The binder covers a surface of the DUF6883 domain-containing protein in which helices rich in lysine and arginine lie beside strands bearing hydrophobic side chains, with loops at the margins. It is a nanobody of 124 residues and reaches this surface through all three complementarity-determining regions (CDRs) and part of its framework.

Target sequence: MRIIGEVVIPPDKLSRYLLVWRPKSDKSQFLAQAGFTTQNTTDLDRALRRLVIENDAIPDRRDEYGQFVQIEGLLTGPSATLHVVIVWIRPANDARFRFVTLKPAR

Starting nanobody sequence: QVQLQESGGGLVQAGGSLRLSCTVSGRISDDYITGWFRQAAGKGREFVAAMIWFDGETYHTDSVKGRFTISKDSAKNTMYLQMNSLKPEDTAVYYCAHGDLDSWAFGRYDNYNWGQGTQVTVSS

The predicted pose of the binder on its target:
């Protein structure tokens, strides 16, 4: 399916989670390969939103939190393009999909 | 690596209130989700409520919505469950659980850290 309408990407998920180094499940070194840093978080926001527009969402599990979906696609940064899987959730009481996390695709 | 300490359980009359606490020790990052589950005698463990640490987004099961409120004190690394208007059917062992966003996103709950549980008993 294609996600229609505005998605929610909490700014703190970009500036304090994705782009900050962590000892486990770090995303920042992977994203840095494409030139994403804490100095250009708006570039990452735009790239994520473009990926939503350009790709179909694949339904995943539904549970008490809501409906999970995955979008696989290309995340184009300032210096390279990454192949990613992005996880979104539509909470049971909200029509909008919210960004959860991402990982490298195979 | 992360340890959880629950507190605040006890005996209370129907209509009363309790506040459960879950203190998370060890190194914590904002990319964690912490929640409460409960298990009544002879029943399976069921989800009650959860919160994502960095943005405070909350989730509640329908049976507690409007009665239970989840909150945090980031300075104390503590998550709270305020339980109001308690009913006898809320009687259970309440467990705190803590896991990272990747485990939550991909449904890998066996990677969560769990507390030992605290008994909540609501008498009629």

Residues are numbered sequentially along each chain, not by an antibody convention, and every edit is made to the binder. Structures and changes in binding alike are predictions, not measurements. Each design is built on and compared with the working design, the best so far, which at first is the starting nanobody.

For the F54Q/D102Y variant, predicted affinity declines sharply. In the working design, F54 in CDR2 rests against target D12 and K13, while D102 in CDR3 forms a salt bridge with target K27 and a hydrogen bond with target T101. The edits remove a nonpolar ring and a complementary charge, but the variant cannot be placed reliably on the target, and either edit could be responsible.

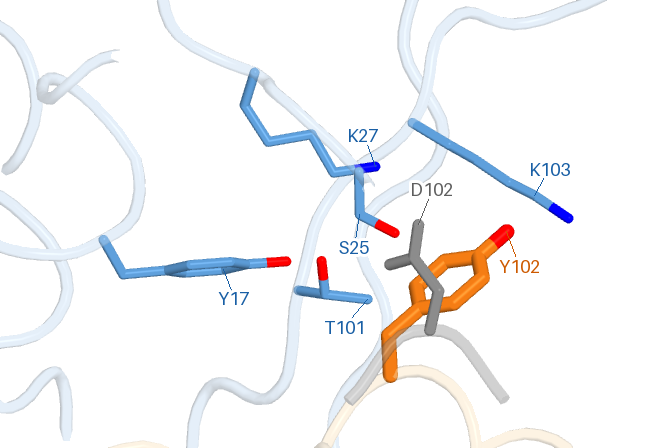
D102Y near target K27 and T101, with the old side chain in gray, the new one in orange and target residues in blue. Dashes in these pictures mark polar contacts in a single prediction; the description keeps to bonds found in a majority of the models.

Here D30E/Y59W is examined. Modelled binding is essentially unaffected. Glutamate at CDR1 position 30 keeps the salt bridge to target R16, and tryptophan at CDR2 position 59 lies against target Y65 and P91 as tyrosine does. Both preserve the existing chemistry, and neither is carried forward.

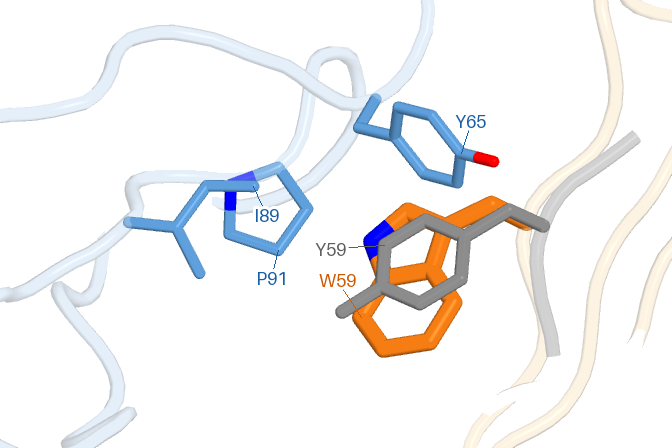
Y59W beside target Y65, I89 and P91.

For D102Y/A105L, we would expect much weaker binding than the working design's. The charge facing target K27 is again removed, while A105 in CDR3, which touches target V87 and makes a backbone hydrogen bond with target R61, becomes bulkier. No dependable complex emerges, so crowding there is only a possibility.

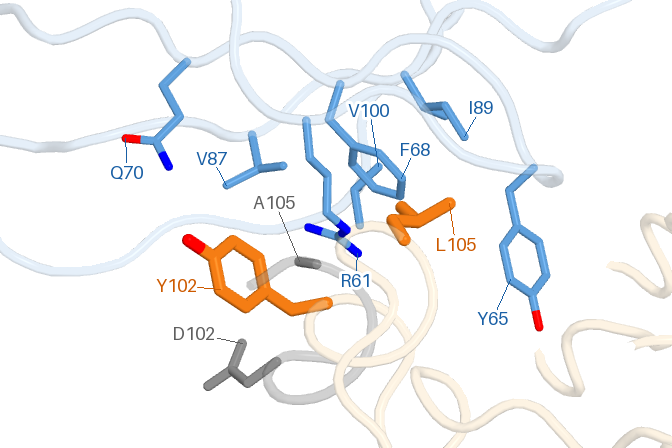
A105L and D102Y, with target R61, F68, V87 and V100.

In silico, D102N/G107S should lower affinity. N102 hydrogen-bonds to target S25, K27 and, through a backbone interaction, K103, while S107 in CDR3 engages target D60 and R61. However, the binder shifts and its contacts rearrange, with W104 losing its backbone hydrogen bond to target R61. The new bonds apparently do not compensate for the original salt bridge and alignment.

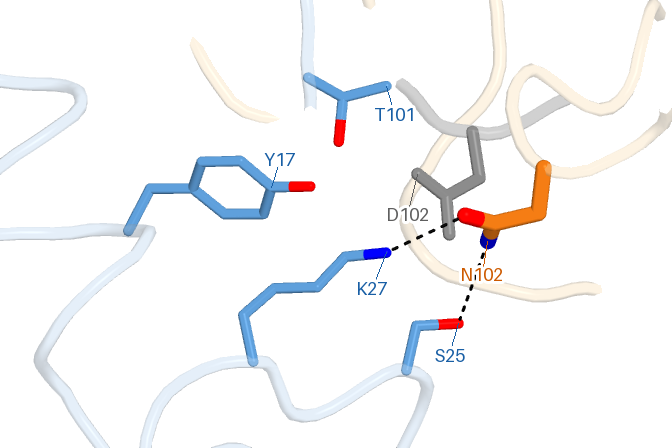
D102N among target Y17, S25, K27 and T101.

For the D30N/D110S variant, computed affinity improves, and it becomes the working design. N30 trades the salt bridge with target R16 for a hydrogen bond to that residue's backbone, while CDR3 position 110 has no stable contact before or after. Binder F54 gains a backbone hydrogen bond with target R16 and contact with Y17, although binder S29 loses its bond to target R22. An amide can donate hydrogen bonds where a carboxylate cannot, which may help here, but neither edit is tested alone.

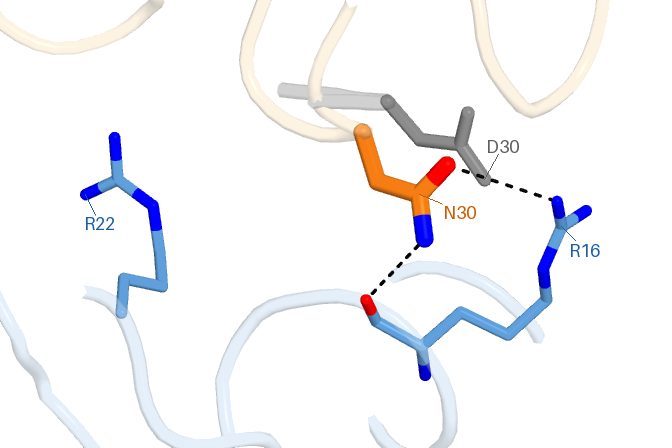
D30N beside target R16 and R22.

The next design carries D55N/E57R, and predicted binding is greatly diminished. Within CDR2 of the working design, D55 only grazes target P10 and K13, but E57 forms a salt bridge with target R98. No reliable bound structure results, plausibly because the edits remove both acids and bring a positive charge to a basic patch.

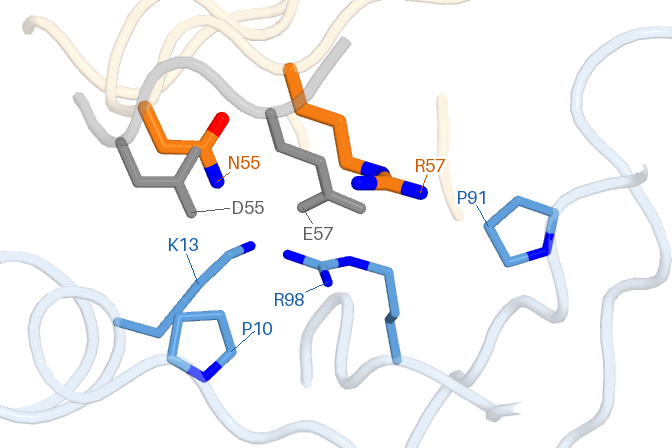
D55N and E57R with target P10, K13, P91 and R98.

With D102G/G107E, binding is expected to be far weaker than the working design's. Glycine has no side chain to reach target K27 or T101, and glutamate replaces a residue that scarcely meets target R61. The variant's placement is uncertain, but an acid added elsewhere in the loop does not appear to substitute for D102.

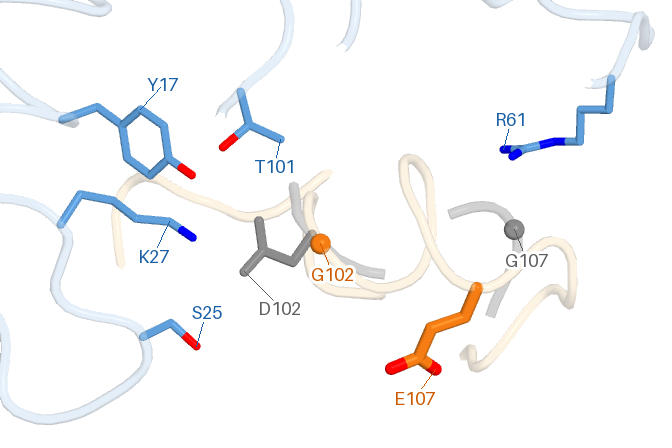
D102G and G107E with target K27, R61 and T101.

By calculation, N30Y/D102W should lower affinity substantially. Large aromatic groups replace the amide that bonds to the backbone of target R16 and the acid that pairs with target K27. There is no trustworthy complex to inspect, but the result agrees with the other designs lacking D102.

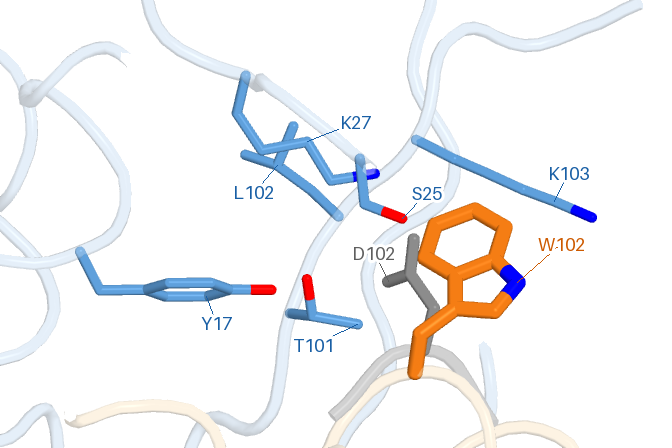
D102W near target Y17, K27, T101 and K103.

For the D31E/A105I variant, predicted affinity falls steeply, and no binding mode is well defined. In the working design, D31 in CDR1 lies against target Y17 and forms a salt bridge with target R22. Glutamate retains that charge, whereas isoleucine adds branched bulk close to the backbone beside target V87, making A105I the likelier, though unproven, cause.

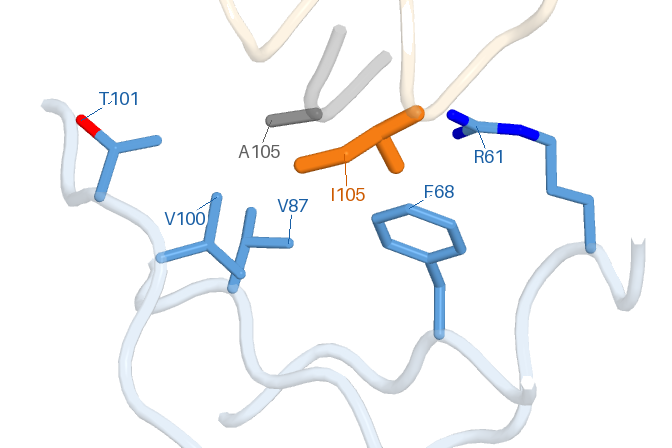
A105I among target R61, F68, V87 and V100.

Here F54V/Y109R is examined. Modelled binding is greatly enhanced, and both edits enter the working design. V54 nestles against target D12, K13, R16 and Y17, though without the earlier backbone hydrogen bond. Its neighbor D55 gains contact with target P10 and a salt bridge to K13, and binder Y59 reaches target I89. In CDR3, R109 gives up the tyrosine's hydrogen bond to target D63 and finds no lasting partner. The smaller valine may let CDR2 seat more closely, although a contribution from R109 cannot be excluded.

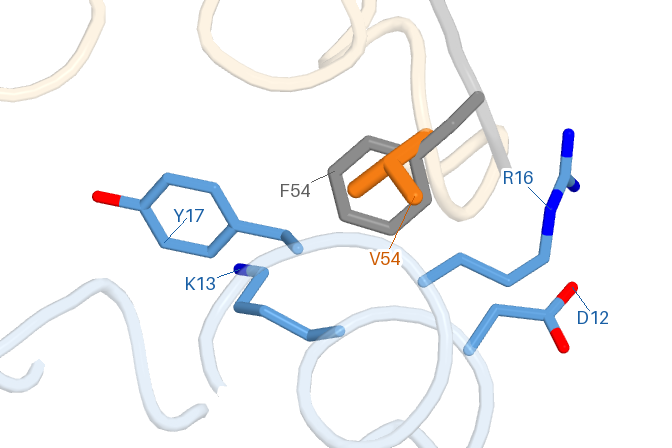
F54V with target D12, K13, R16 and Y17.

For D55E/A105P, we would expect binding well below the working design's. Glutamate lengthens the side chain now paired with target K13. Proline constrains the loop and lacks an amide hydrogen, which could disrupt the backbone bond with target R61. Both explanations are tentative, since the variant has no convincing bound position.

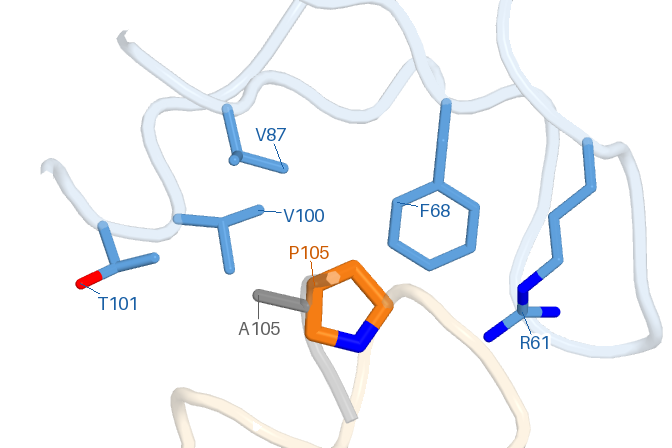
A105P beside target R61, F68 and V87.

In silico, V54L/G107R should reduce affinity. L54 still meets target D12 and R16 but loses K13 and Y17. R107 adds a backbone hydrogen bond with target R61, and binder R108 no longer sits near the like charge of target K103. Since those changes look helpful, a poorer fit of the longer leucine is a reasonable inference.

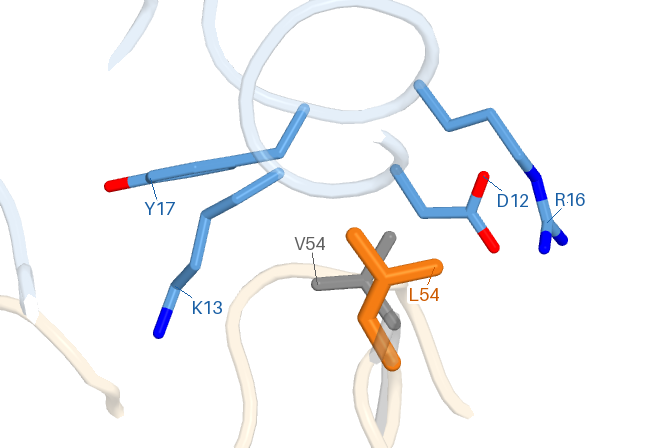
V54L with target D12, K13, R16 and Y17.

For the D100T/N111F variant, computed affinity rises, and it becomes the working design. Neither original CDR3 residue holds a stable contact, nor does T100, and F111 only brushes target Y65. Some interactions even disappear, including the hydrogen bond from binder D102 to target T101. The contacts do not explain this gain.

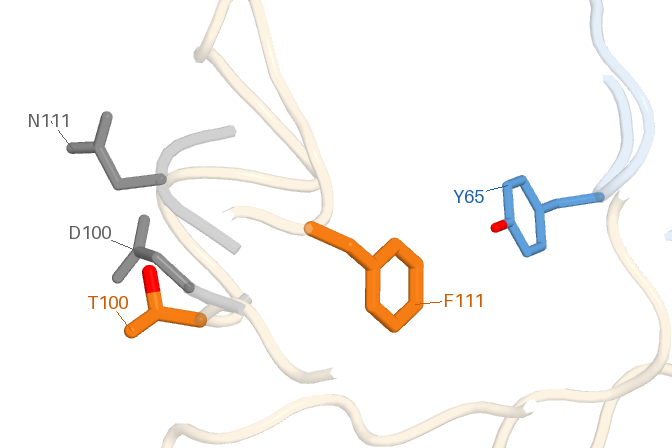
D100T and N111F with target Y65.

The next design introduces S103D/W104M into CDR3, and predicted binding is diminished. W104 spans target Y65, F68, I89 and V100, whereas methionine keeps only F68 and V100, along with the backbone bond to target R61. D103 makes just a glancing contact with R61. Despite contacts gained elsewhere, a slender side chain seems a poor replacement for the broad indole on this hydrophobic patch.

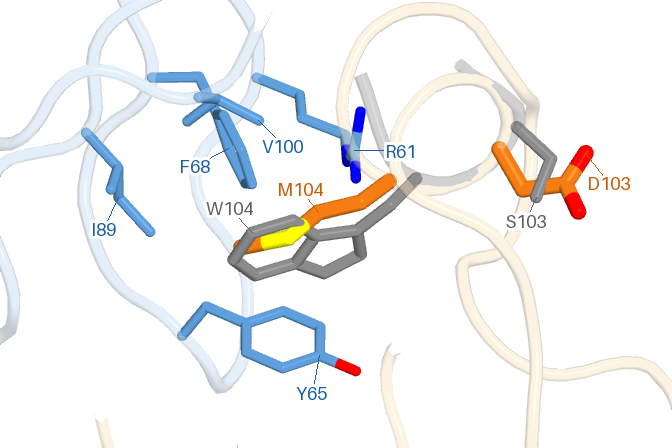
S103D and W104M with target R61, Y65, F68, I89 and V100.

With V54F/W104F, binding is expected to be much weaker than the working design's. F104 no longer reaches target V100, and F54 loses target K13 and the backbone bond with R16. Binder D55 also loses its hold on target P10 and K13, reversing the gain that accompanies valine and supporting the idea that bulk at position 54 hinders its neighbor.

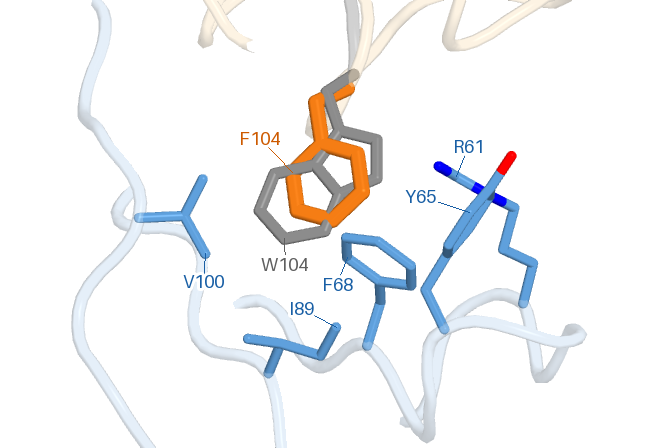
W104F among target Y65, F68, I89 and V100.

By calculation, D31E/S110K should leave affinity about the same, and the working design is retained. E31 preserves the contact with target Y17 and the salt bridge to R22. K110 lies against target R61, where added contact may be offset by repulsion between like charges. The apparent tolerance of E31 strengthens the earlier suspicion of A105I.

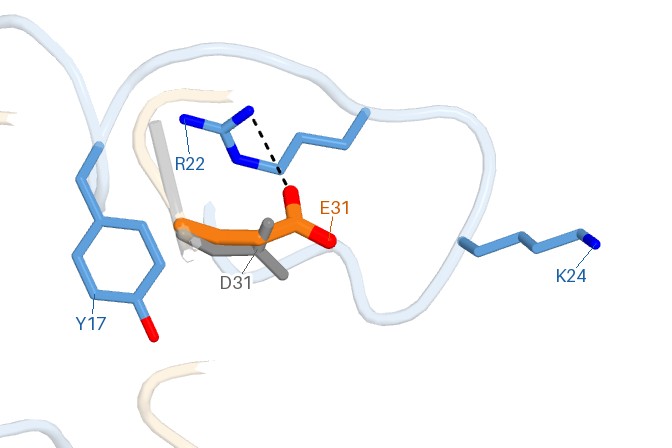
D31E near target Y17, R22 and K24.

For the L101V/W104N variant, predicted affinity declines severely. Valine shortens the CDR3 side chain resting on target Y17, and asparagine offers a small polar group to the hydrophobic patch that tryptophan covers. Lost nonpolar contact is a likely cause, although no reliable complex is available to confirm it.

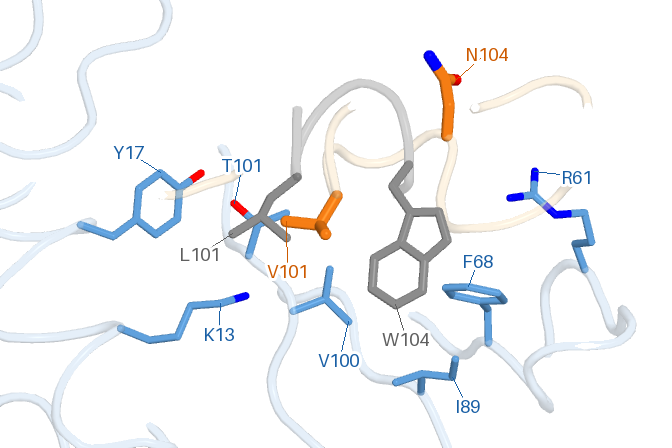
L101V and W104N with target Y17, F68, I89 and V100.

Here D31E/A105L is examined. Modelled binding is diminished. E31 again keeps its contacts, while L105 retains target V87 and adds F68 and a backbone bond with R61. Binder V54, however, loses its backbone bond with target R16. Leucine may disturb the wider fit, since its local contacts alone do not account for the decline.

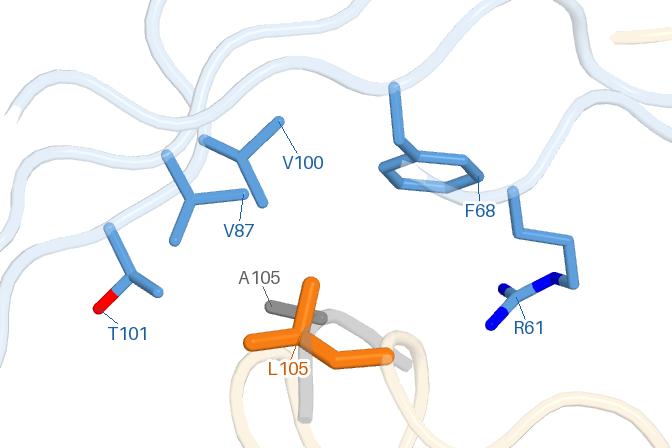
A105L among target R61, F68, V87 and V100.

The best design overall therefore carries D30N/F54V/D100T/Y109R/D110S/N111F. Its interface is modelled with confidence, and it is predicted to bind far more strongly than the starting nanobody.

Final sequence: QVQLQESGGGLVQAGGSLRLSCTVSGRISNDYITGWFRQAAGKGREFVAAMIWVDGETYHTDSVKGRFTISKDSAKNTMYLQMNSLKPEDTAVYYCAHGTLDSWAFGRRSFYNWGQGTQVTVSS

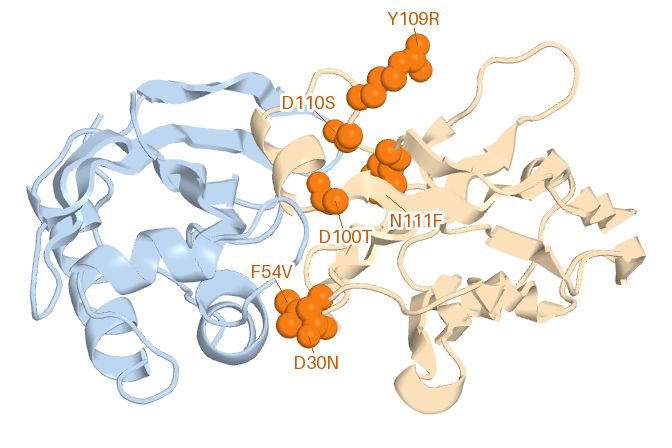
The final complex, with the target in pale blue, the binder in pale orange and side chains that differ from the start as orange spheres.

The predictions favor a binder that covers the target's hydrophobic strands and meets the surrounding basic residues with well-placed acids. Binder position 104 is best served by tryptophan, spread across target Y65, F68, I89 and V100, with a small alanine at 105 beside target V87. Binder F106, F47 and Y59 supply further aromatic contact, and L101 rests on target Y17. The charge pairs join binder D102 to target K27, binder D31 to R22, binder D55 to K13 and binder E57 to R98, with glutamate also tolerated at 31. Against the helical surface, the favored design has a compact valine at 54 and a neutral asparagine at 30, so not every possible salt bridge is needed.

The predictions disfavor designs that remove the acid at 102, strip or reverse the CDR2 charges, shrink W104, enlarge V54, or put bulk or proline at 105. Edits at 100, 109, 110 and 111 accompany predicted gains while leaving little direct contact. Because all edits come in pairs, these preferences are firmest where different designs agree, as at binder positions 54, 102, 104 and 105.